# Designing an antibody Fv against a Saccharopolyspora zinc finger protein

The target was a zinc finger protein from Saccharopolyspora.

Target sequence: MRETVYWLVGPGAKVRHAVEFAPGTFPGGQLLPTVCHRWIKVPFAGRGAAIDAITDRCHDCTDSVRPHQPCEVTWNA

Starting Fv, numbered sequentially along each chain: VH: EVKLLESGPGLVAPSESLSITCTISGFSITKNYVSWIRQPPGKGLEWLGVIMRNGFTTFNSLFKSRLSITRDNSKSQVFLEMDSLQTDDTAMYYCAKAGPNQPIAYWGQGTSVTVSS VL: EIVMTQSPKFMSTSIGDRVNITCKATQNIDDFVTWYQQKPGQSPQALIFLASKRATGVPARFTGSGSGTDFTLTINNVKSEDLADYFCLQSSSTTNTFGSGTKLEIK

Folding the sequences together gives this model.
């Protein structure tokens, strides 16, 4: 079974970070660990298009994800 | 039920190495983050480092040159190694698991390490 | 590295009192602060996460406030079981830093 990682933009972030928990099962603002040992908040519903346009990914998260080849989901609240 | 149990040598002579085992049940160490923290007698908590899902490690810069964190996935064990111990490395050593809301959520009971001749 | 300066180091108080414990970060850490309680002979337990949110089972008399660099844990109506050491933790960076700790004693 492949694990799933979710690439999301926390409030105020400029890049996407990968988390291994489905963000929709958590309320906005909840703290989740990233795969690179940072911590981000689940984004709030109804985020604007500027947030959805952020496509750059955290380099440390990318390096952590690559060897495991998980199923990857771009999360847009 | 999440459980972490530390097991170490108790007494270590100065300049020797420390090895502590964290034995884990109730979660997968390849799907979670395990941190190491210590507490010298009567003093505060010192974060030592973490092993992440992919096996990568990050360490407190003050200890980085002396620390190693590894794991054995088949035994559900995480290991802390520390070189060149001195008397000020005397402390209670904890392993801990991160949670969704908390960077350090589930703590082991700790194991006491005394560095003395 | 982010340093967390915690004060006071010691506090002696009476049952029913209100206690404030502060942590100051050397740089902006938004609200990435967790407060821990460590009772004598026990491992630490989380009280407050994200600066102001109570962990499950934590009594309402524990509150957290602050953002940016200055953070406060407030204990209202202190009880005898609140005899403990208290620590803040920053989790804004890839490494974590604890505050130096506060020993709370009950008169």

All structures and effects on binding described here were computed, and none has been tested experimentally.

## Design 1: heavy-chain R53A and N54Q

Two neighboring residues changed in CDR-H2. Heavy-chain R53 had packed against target E20 and formed a salt bridge with it, while heavy-chain N54 had only grazed target H68. Binding-wise, the variant was predicted to improve on the starting Fv.

The salt bridge was gone, but A53 and Q54 both hydrogen-bonded to E20 through their backbones. The Q54 side chain also lay against target E3 and E20 and hydrogen-bonded to the backbone of target T4 and E20. Removing the arginine may have let the loop settle closer, while glutamine's extra methylene extended its amide to new partners, though neither substitution was tested alone. This design became the parent, the best so far and the basis for further changes.

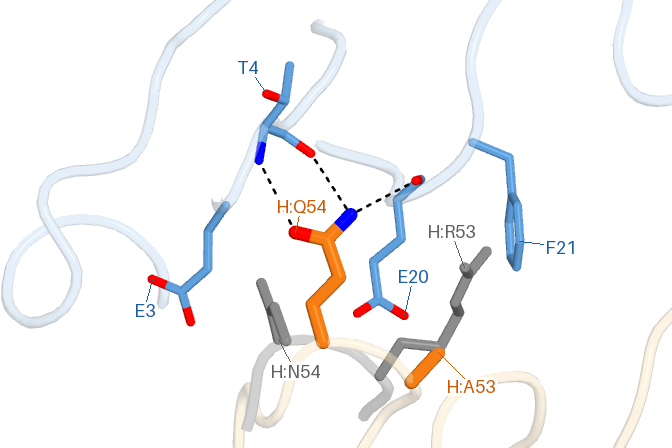
Heavy-chain R53A and N54Q near target E3, T4, E20 and F21, with the old binder laid onto the new pose and old side chains in gray, new ones in orange and target residues in blue. These views use one predicted model apiece and draw its polar contacts as dashes; some don't hold up in repeat predictions, and the text doesn't count them.

## Design 2: heavy-chain V50L, light-chain S91T and N96E

Heavy-chain V50 in CDR-H2 had rested on target H37. In CDR-L3, light-chain S91 had packed against target W39 and shared a backbone-to-backbone hydrogen bond with it, and N96 had brushed both target residues. With these substitutions, the modeled Fv gripped the target less well, so the parent was kept.

L50 and T91 preserved the packing, but the backbone bond to W39 disappeared, and E96 remained marginal. Heavy-chain N101 also lost its backbone bond to target L31. Extra bulk around H37 and W39 may have disturbed the close approach those bonds require, although the new charge could also have contributed.

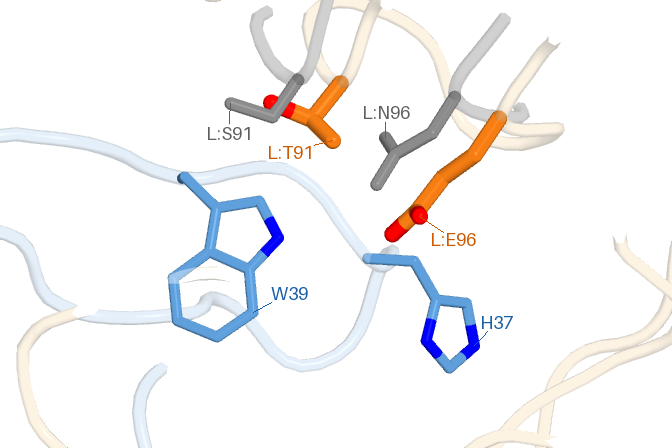
Light-chain S91T and N96E beside target H37 and W39.

## Design 3: heavy-chain K31V, light-chain D31E and S92G

Light-chain D31 in CDR-L1 had formed a salt bridge with target K41. Heavy-chain K31 in CDR-H1 and light-chain S92 in CDR-L3 had made only glancing contact with target F21 and R38, respectively. For this combination, the model expected binding to hold about level, and the parent stayed.

V31 was as peripheral as the lysine, and G92 had no steady partner. E31 barely reached K41, so the salt bridge was lost at no evident net cost. Perhaps a nearby carboxylate still attracted the lysine, or the other substitutions compensated.

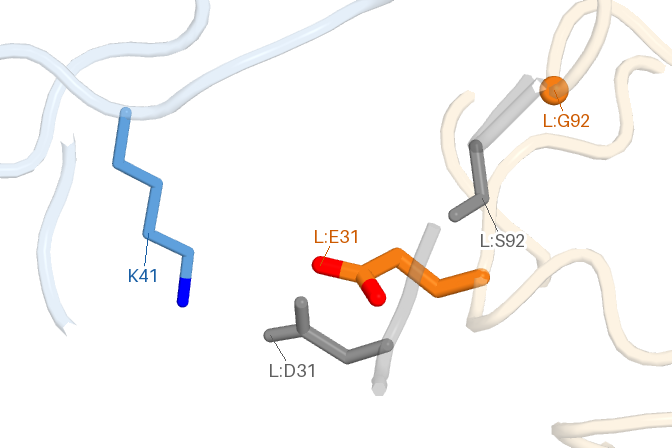
Light-chain D31E and S92G, shown with target K41.

## Design 4: light-chain D31N

Here light-chain D31, the partner of target K41, was replaced alone by an amide of nearly the same shape. Introduced into the parent, D31N produced a loss in predicted binding and was dropped.

N31 made no lasting contact with the target. Heavy-chain Y33 and M52 lost some packing, but they had done the same in Design 3 without penalty. Since glutamate had been tolerated there, negative charge near K41 probably mattered more than the precise geometry of the salt bridge.

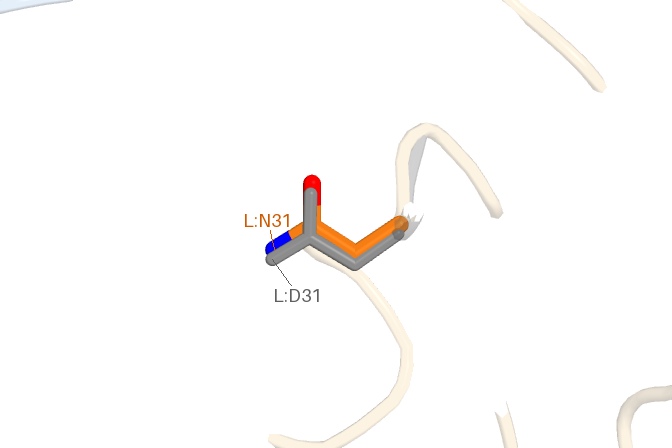
Light-chain D31N, with the old binder laid onto the new pose and no target residue close enough to draw.

## Design 5: heavy-chain G99M

Heavy-chain G99 in CDR-H3 had just skimmed target W39. The computed affinity of the G99M variant was lower than that of the parent, which was retained.

Methionine made no more of W39 than glycine had. Next door, heavy-chain P100 lost its packing on target L32, and heavy-chain Y33 came away from W39. Glycine permits backbone conformations that other residues adopt poorly, so the substitution may have strained the loop without adding useful contact.

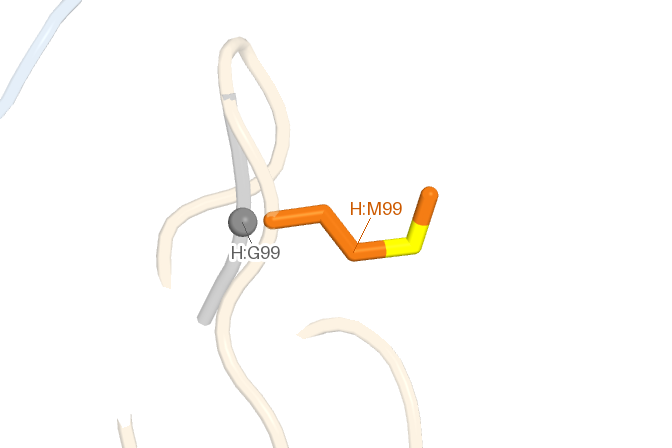
Heavy-chain G99M, with no target residue near enough to be shown.

## Design 6: heavy-chain F56Y

Heavy-chain F56 in CDR-H2 had nestled among target V5, E20, V35 and H68, and the substitution added a hydroxyl to its ring. Against the parent, the predicted advantage went to F56Y by a large margin, making it the new parent.

Y56 kept all those partners and also reached target S64. Elsewhere, heavy-chain Y33 gained packing on target F21, and light-chain T94 on target C36 and R38, although CDR-H3 gave up some contacts. Tyrosine plausibly suited a site that mixed valines with polar side chains. No hydrogen bond from its hydroxyl was evident, however, so the gain could not be assigned to a specific bond.

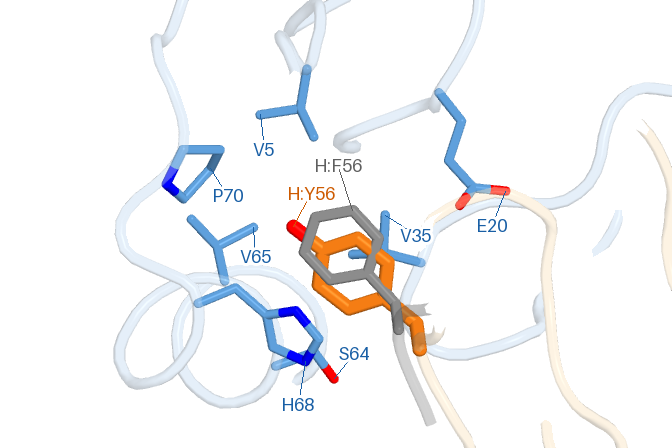
Heavy-chain F56Y among target V5, E20, V35, S64, V65, H68 and P70.

## Design 7: heavy-chain A53V and light-chain S93Y

Heavy-chain A53 had packed on target F21 while its backbone bonded to target E20. Light-chain S93 in CDR-L3 had lightly touched target H37 and R38. In terms of predicted binding, the variant was severely impaired, and neither substitution was kept.

V53 retained the alanine's contacts, and Y93 added nothing substantial. The losses lay elsewhere: heavy-chain Y33 left F21, heavy-chain A98 left target W39, and heavy-chain N101 lost a hydrogen bond to the backbone of target L31. One or both larger side chains may have shifted the fit of the Fv.

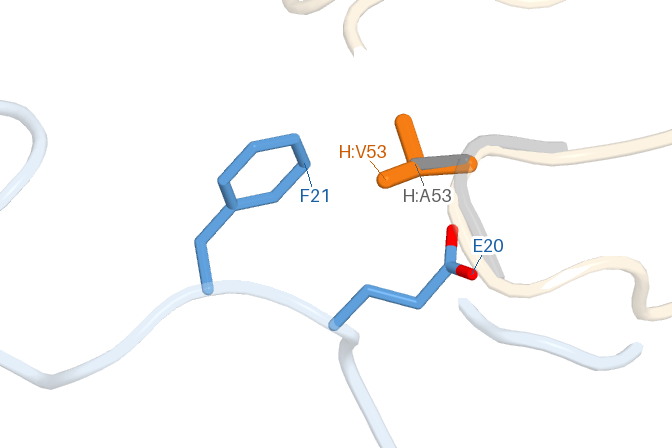
Heavy-chain A53V next to target E20 and F21.

## Design 8: heavy-chain Y56T and light-chain T94K

Heavy-chain Y56 had contacted target V5, E20, V35, S64 and H68. Light-chain T94 in CDR-L3 had packed on target C36 and R38, with a backbone hydrogen bond to H37. With Y56T and T94K, the Fv was expected to hold the target far less tightly, leaving the parent in place.

T56 hydrogen-bonded to S64 but surrendered all the ring's packing, and heavy-chain A53 lost its bond to E20. K94 left C36, kept H37 and R38, and formed a salt bridge with target D60. Removal of the aromatic ring was the likeliest cause, though the lysine may have shared the blame. The new polar interactions did not make up the difference.

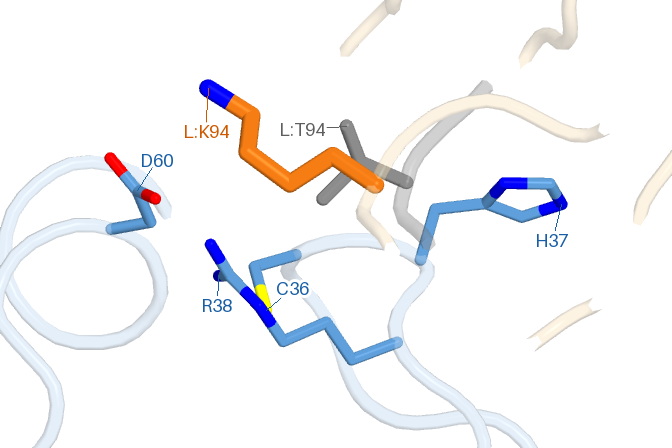
Light-chain T94K with target C36, H37, R38 and D60.

## Design 9: light-chain S93A

This substitution removed the hydroxyl from light-chain S93, which had sat at the fringe of target H37 and R38. The model expected binding to remain about the same, and the parent was unchanged.

A93 still grazed H37, while light-chain F32 lost its packing on target W39 without apparent consequence. The serine hydroxyl seemed dispensable, as would be expected of a group with no firm partner on the target.

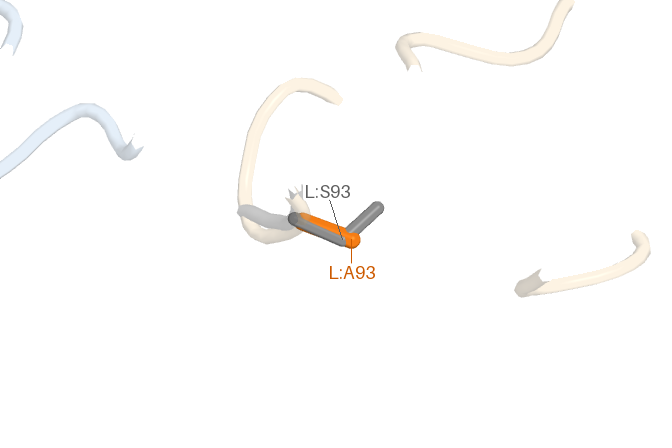
Light-chain S93A, with no target residue within drawing distance.

## Design 10: heavy-chain T58V and P100I, light-chain N96S

Heavy-chain T58 in CDR-H2 had packed on target H37. Heavy-chain P100 in CDR-H3 and light-chain N96 in CDR-L3 had scarcely touched target Q30 and H37, respectively. Introduced together, the substitutions produced a gain in modeled binding, and this design became the parent.

V58 packed on target C36 as well as H37, I100 lay against Q30, and S96 remained marginal. Valine has threonine's shape with a methyl in place of the hydroxyl, which may have suited the cysteine better, and isoleucine offered more reach than proline. Added nonpolar packing was a reasonable explanation, but the individual contributions were not separated.

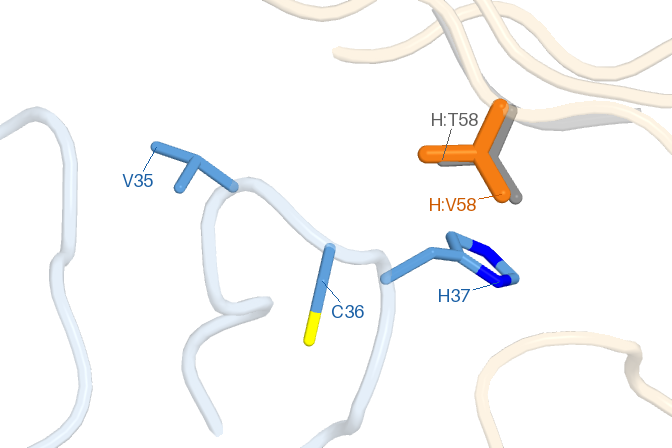
Heavy-chain T58V beside target V35, C36 and H37.

## Design 11: heavy-chain V58T and light-chain S92T

Heavy-chain V58, in contact with target C36 and H37, reverted to threonine. Light-chain S92, which had only brushed target R38, also became threonine. The variant's predicted affinity fell below the parent's, and it was set aside.

T58 kept H37 but lost C36, mirroring the previous design. T92 remained peripheral, and nearby light-chain T94 lost its packing on R38. This supported a preference for a nonpolar side chain at heavy-chain 58, although S92T could have accounted for some of the decline.

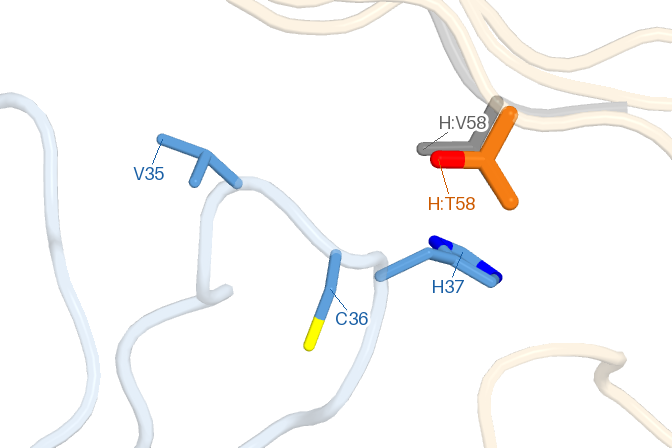
Heavy-chain V58T near target V35, C36 and H37.

## Design 12: heavy-chain Y56F

This substitution removed the hydroxyl from heavy-chain Y56, which had packed among target V5, E20, V35, S64 and H68. In the comparison of predicted binding, the advantage went to the parent, so tyrosine stayed.

F56 touched the same target residues, and the only loss was the packing of heavy-chain I100 on target Q30. The contacts therefore explained little. Still, single substitutions in both directions had now favored tyrosine, suggesting that the hydroxyl itself was useful here.

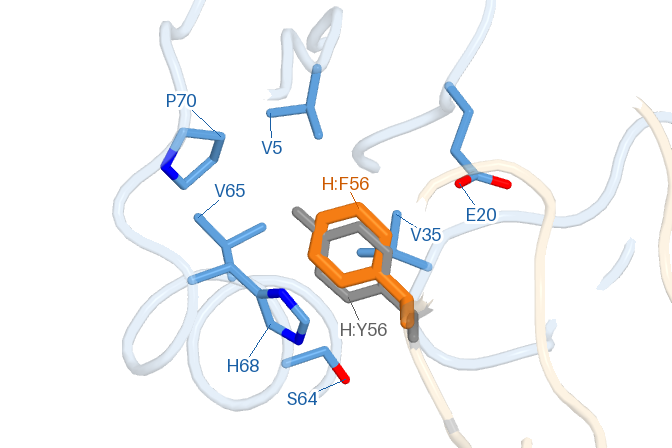
Heavy-chain Y56F surrounded by target V5, E20, V35, S64, V65, H68 and P70.

## Design 13: light-chain D31A, F32L and T94F

In CDR-L1, light-chain D31 had paired with target K41, and F32 had packed on target L31 and K41. Light-chain T94 had contacted target C36, H37 and R38. Binding-wise, the variant was predicted to be greatly impaired and was discarded.

The model could not place the Fv reliably, so no new contacts could be read. Losing the charge and the ring beside K41 may have weakened that patch, while phenylalanine may have crowded the site at 94. Only the importance of the charge had support from a single substitution, in Design 4.

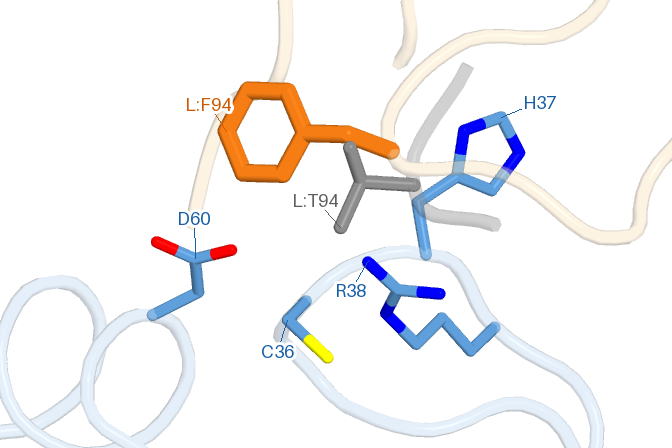
Light-chain T94F, shown with target C36, H37, R38 and D60.

## Design 14: heavy-chain Y33W and P103K, light-chain T94I

Heavy-chain Y33 in CDR-H1 had packed on target F21 and P33, and heavy-chain P103 in CDR-H3 on target W39. Light-chain T94 had lain along target C36, H37 and R38. With these substitutions, the computed grip on the target was far weaker, and the parent was retained.

The pose was again too uncertain to interpret. All three replacements were larger than the residues they displaced, and lysine also put a flexible, charged chain where a rigid proline had met tryptophan. Any of them could have disrupted the fit.

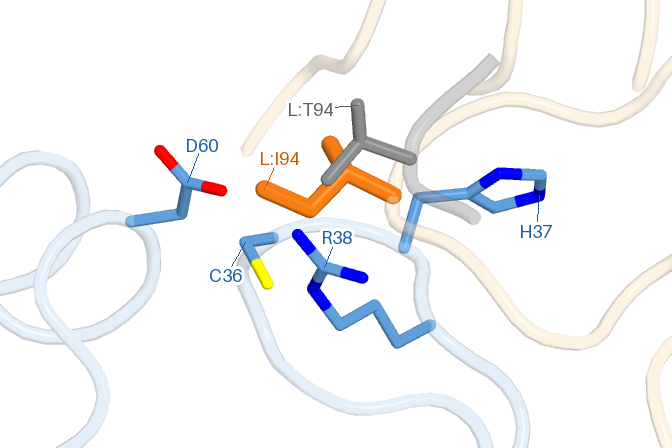
Light-chain T94I with target C36, H37, R38 and D60, the variant laid onto the earlier design's pose.

## Design 15: heavy-chain A53V

Heavy-chain A53, which had rested on target F21 and bonded through its backbone to target E20, was now changed to valine alone. For A53V, the model expected binding to fall, and alanine was kept.

V53 preserved both interactions and added packing on E20, so lost contacts did not explain the result. Branching so close to the backbone may have strained the loop or crowded the target, consistent with alanine having also done better than arginine in Design 1. The decline was smaller than in Design 7, hinting that light-chain S93Y had added to that loss, although the parents differed.

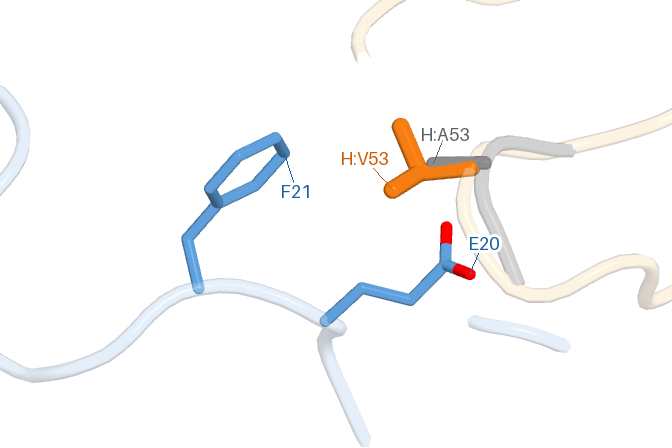
Heavy-chain A53V alongside target E20 and F21.

## The best design

Design 10 was the best overall, with a confidently modeled interface and far stronger predicted binding than the starting Fv. It carried heavy-chain R53A, N54Q, F56Y, T58V and P100I, together with light-chain N96S.

Final sequence: VH: EVKLLESGPGLVAPSESLSITCTISGFSITKNYVSWIRQPPGKGLEWLGVIMAQGYTVFNSLFKSRLSITRDNSKSQVFLEMDSLQTDDTAMYYCAKAGINQPIAYWGQGTSVTVSS VL: EIVMTQSPKFMSTSIGDRVNITCKATQNIDDFVTWYQQKPGQSPQALIFLASKRATGVPARFTGSGSGTDFTLTINNVKSEDLADYFCLQSSSTTSTFGSGTKLEIK

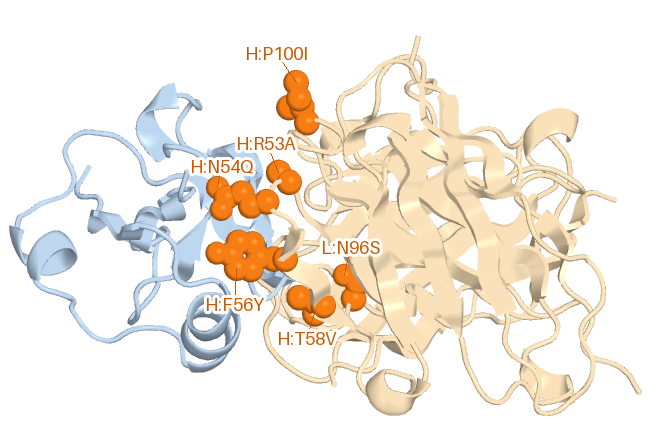
The whole final complex, with the target in pale blue, the binder in pale orange and side chains that differ from the start as orange spheres.

## What this target wants from a binder

The predictions favored a close-fitting CDR-H2, most clearly with tyrosine at heavy-chain 56 among target V5, E20, V35, S64 and H68. They also favored a small residue at heavy-chain 53 and glutamine at 54, bonding around target E20 and T4. Nonpolar side chains at heavy-chain 58 and 100, against target C36 and Q30, looked useful, though neither was tested alone.

The rest of the modeled interface relied largely on original residues. Heavy-chain W47, V50 and M52 packed on target H37, heavy-chain Y33 on F21 and P33, and heavy-chain A98 and P103 with light-chain S91 on W39. The predictions favored an acid at light-chain 31 near target K41 and glycine at heavy-chain 99. Light-chain F32 and T94 also looked worth keeping, although they were only ever changed in combination.

The changes to avoid, on these predictions, were removing the ring or hydroxyl at heavy-chain 56, neutralizing light-chain 31, enlarging heavy-chain 53 or 99, and adding bulk at several positions around target H37 and W39 at once.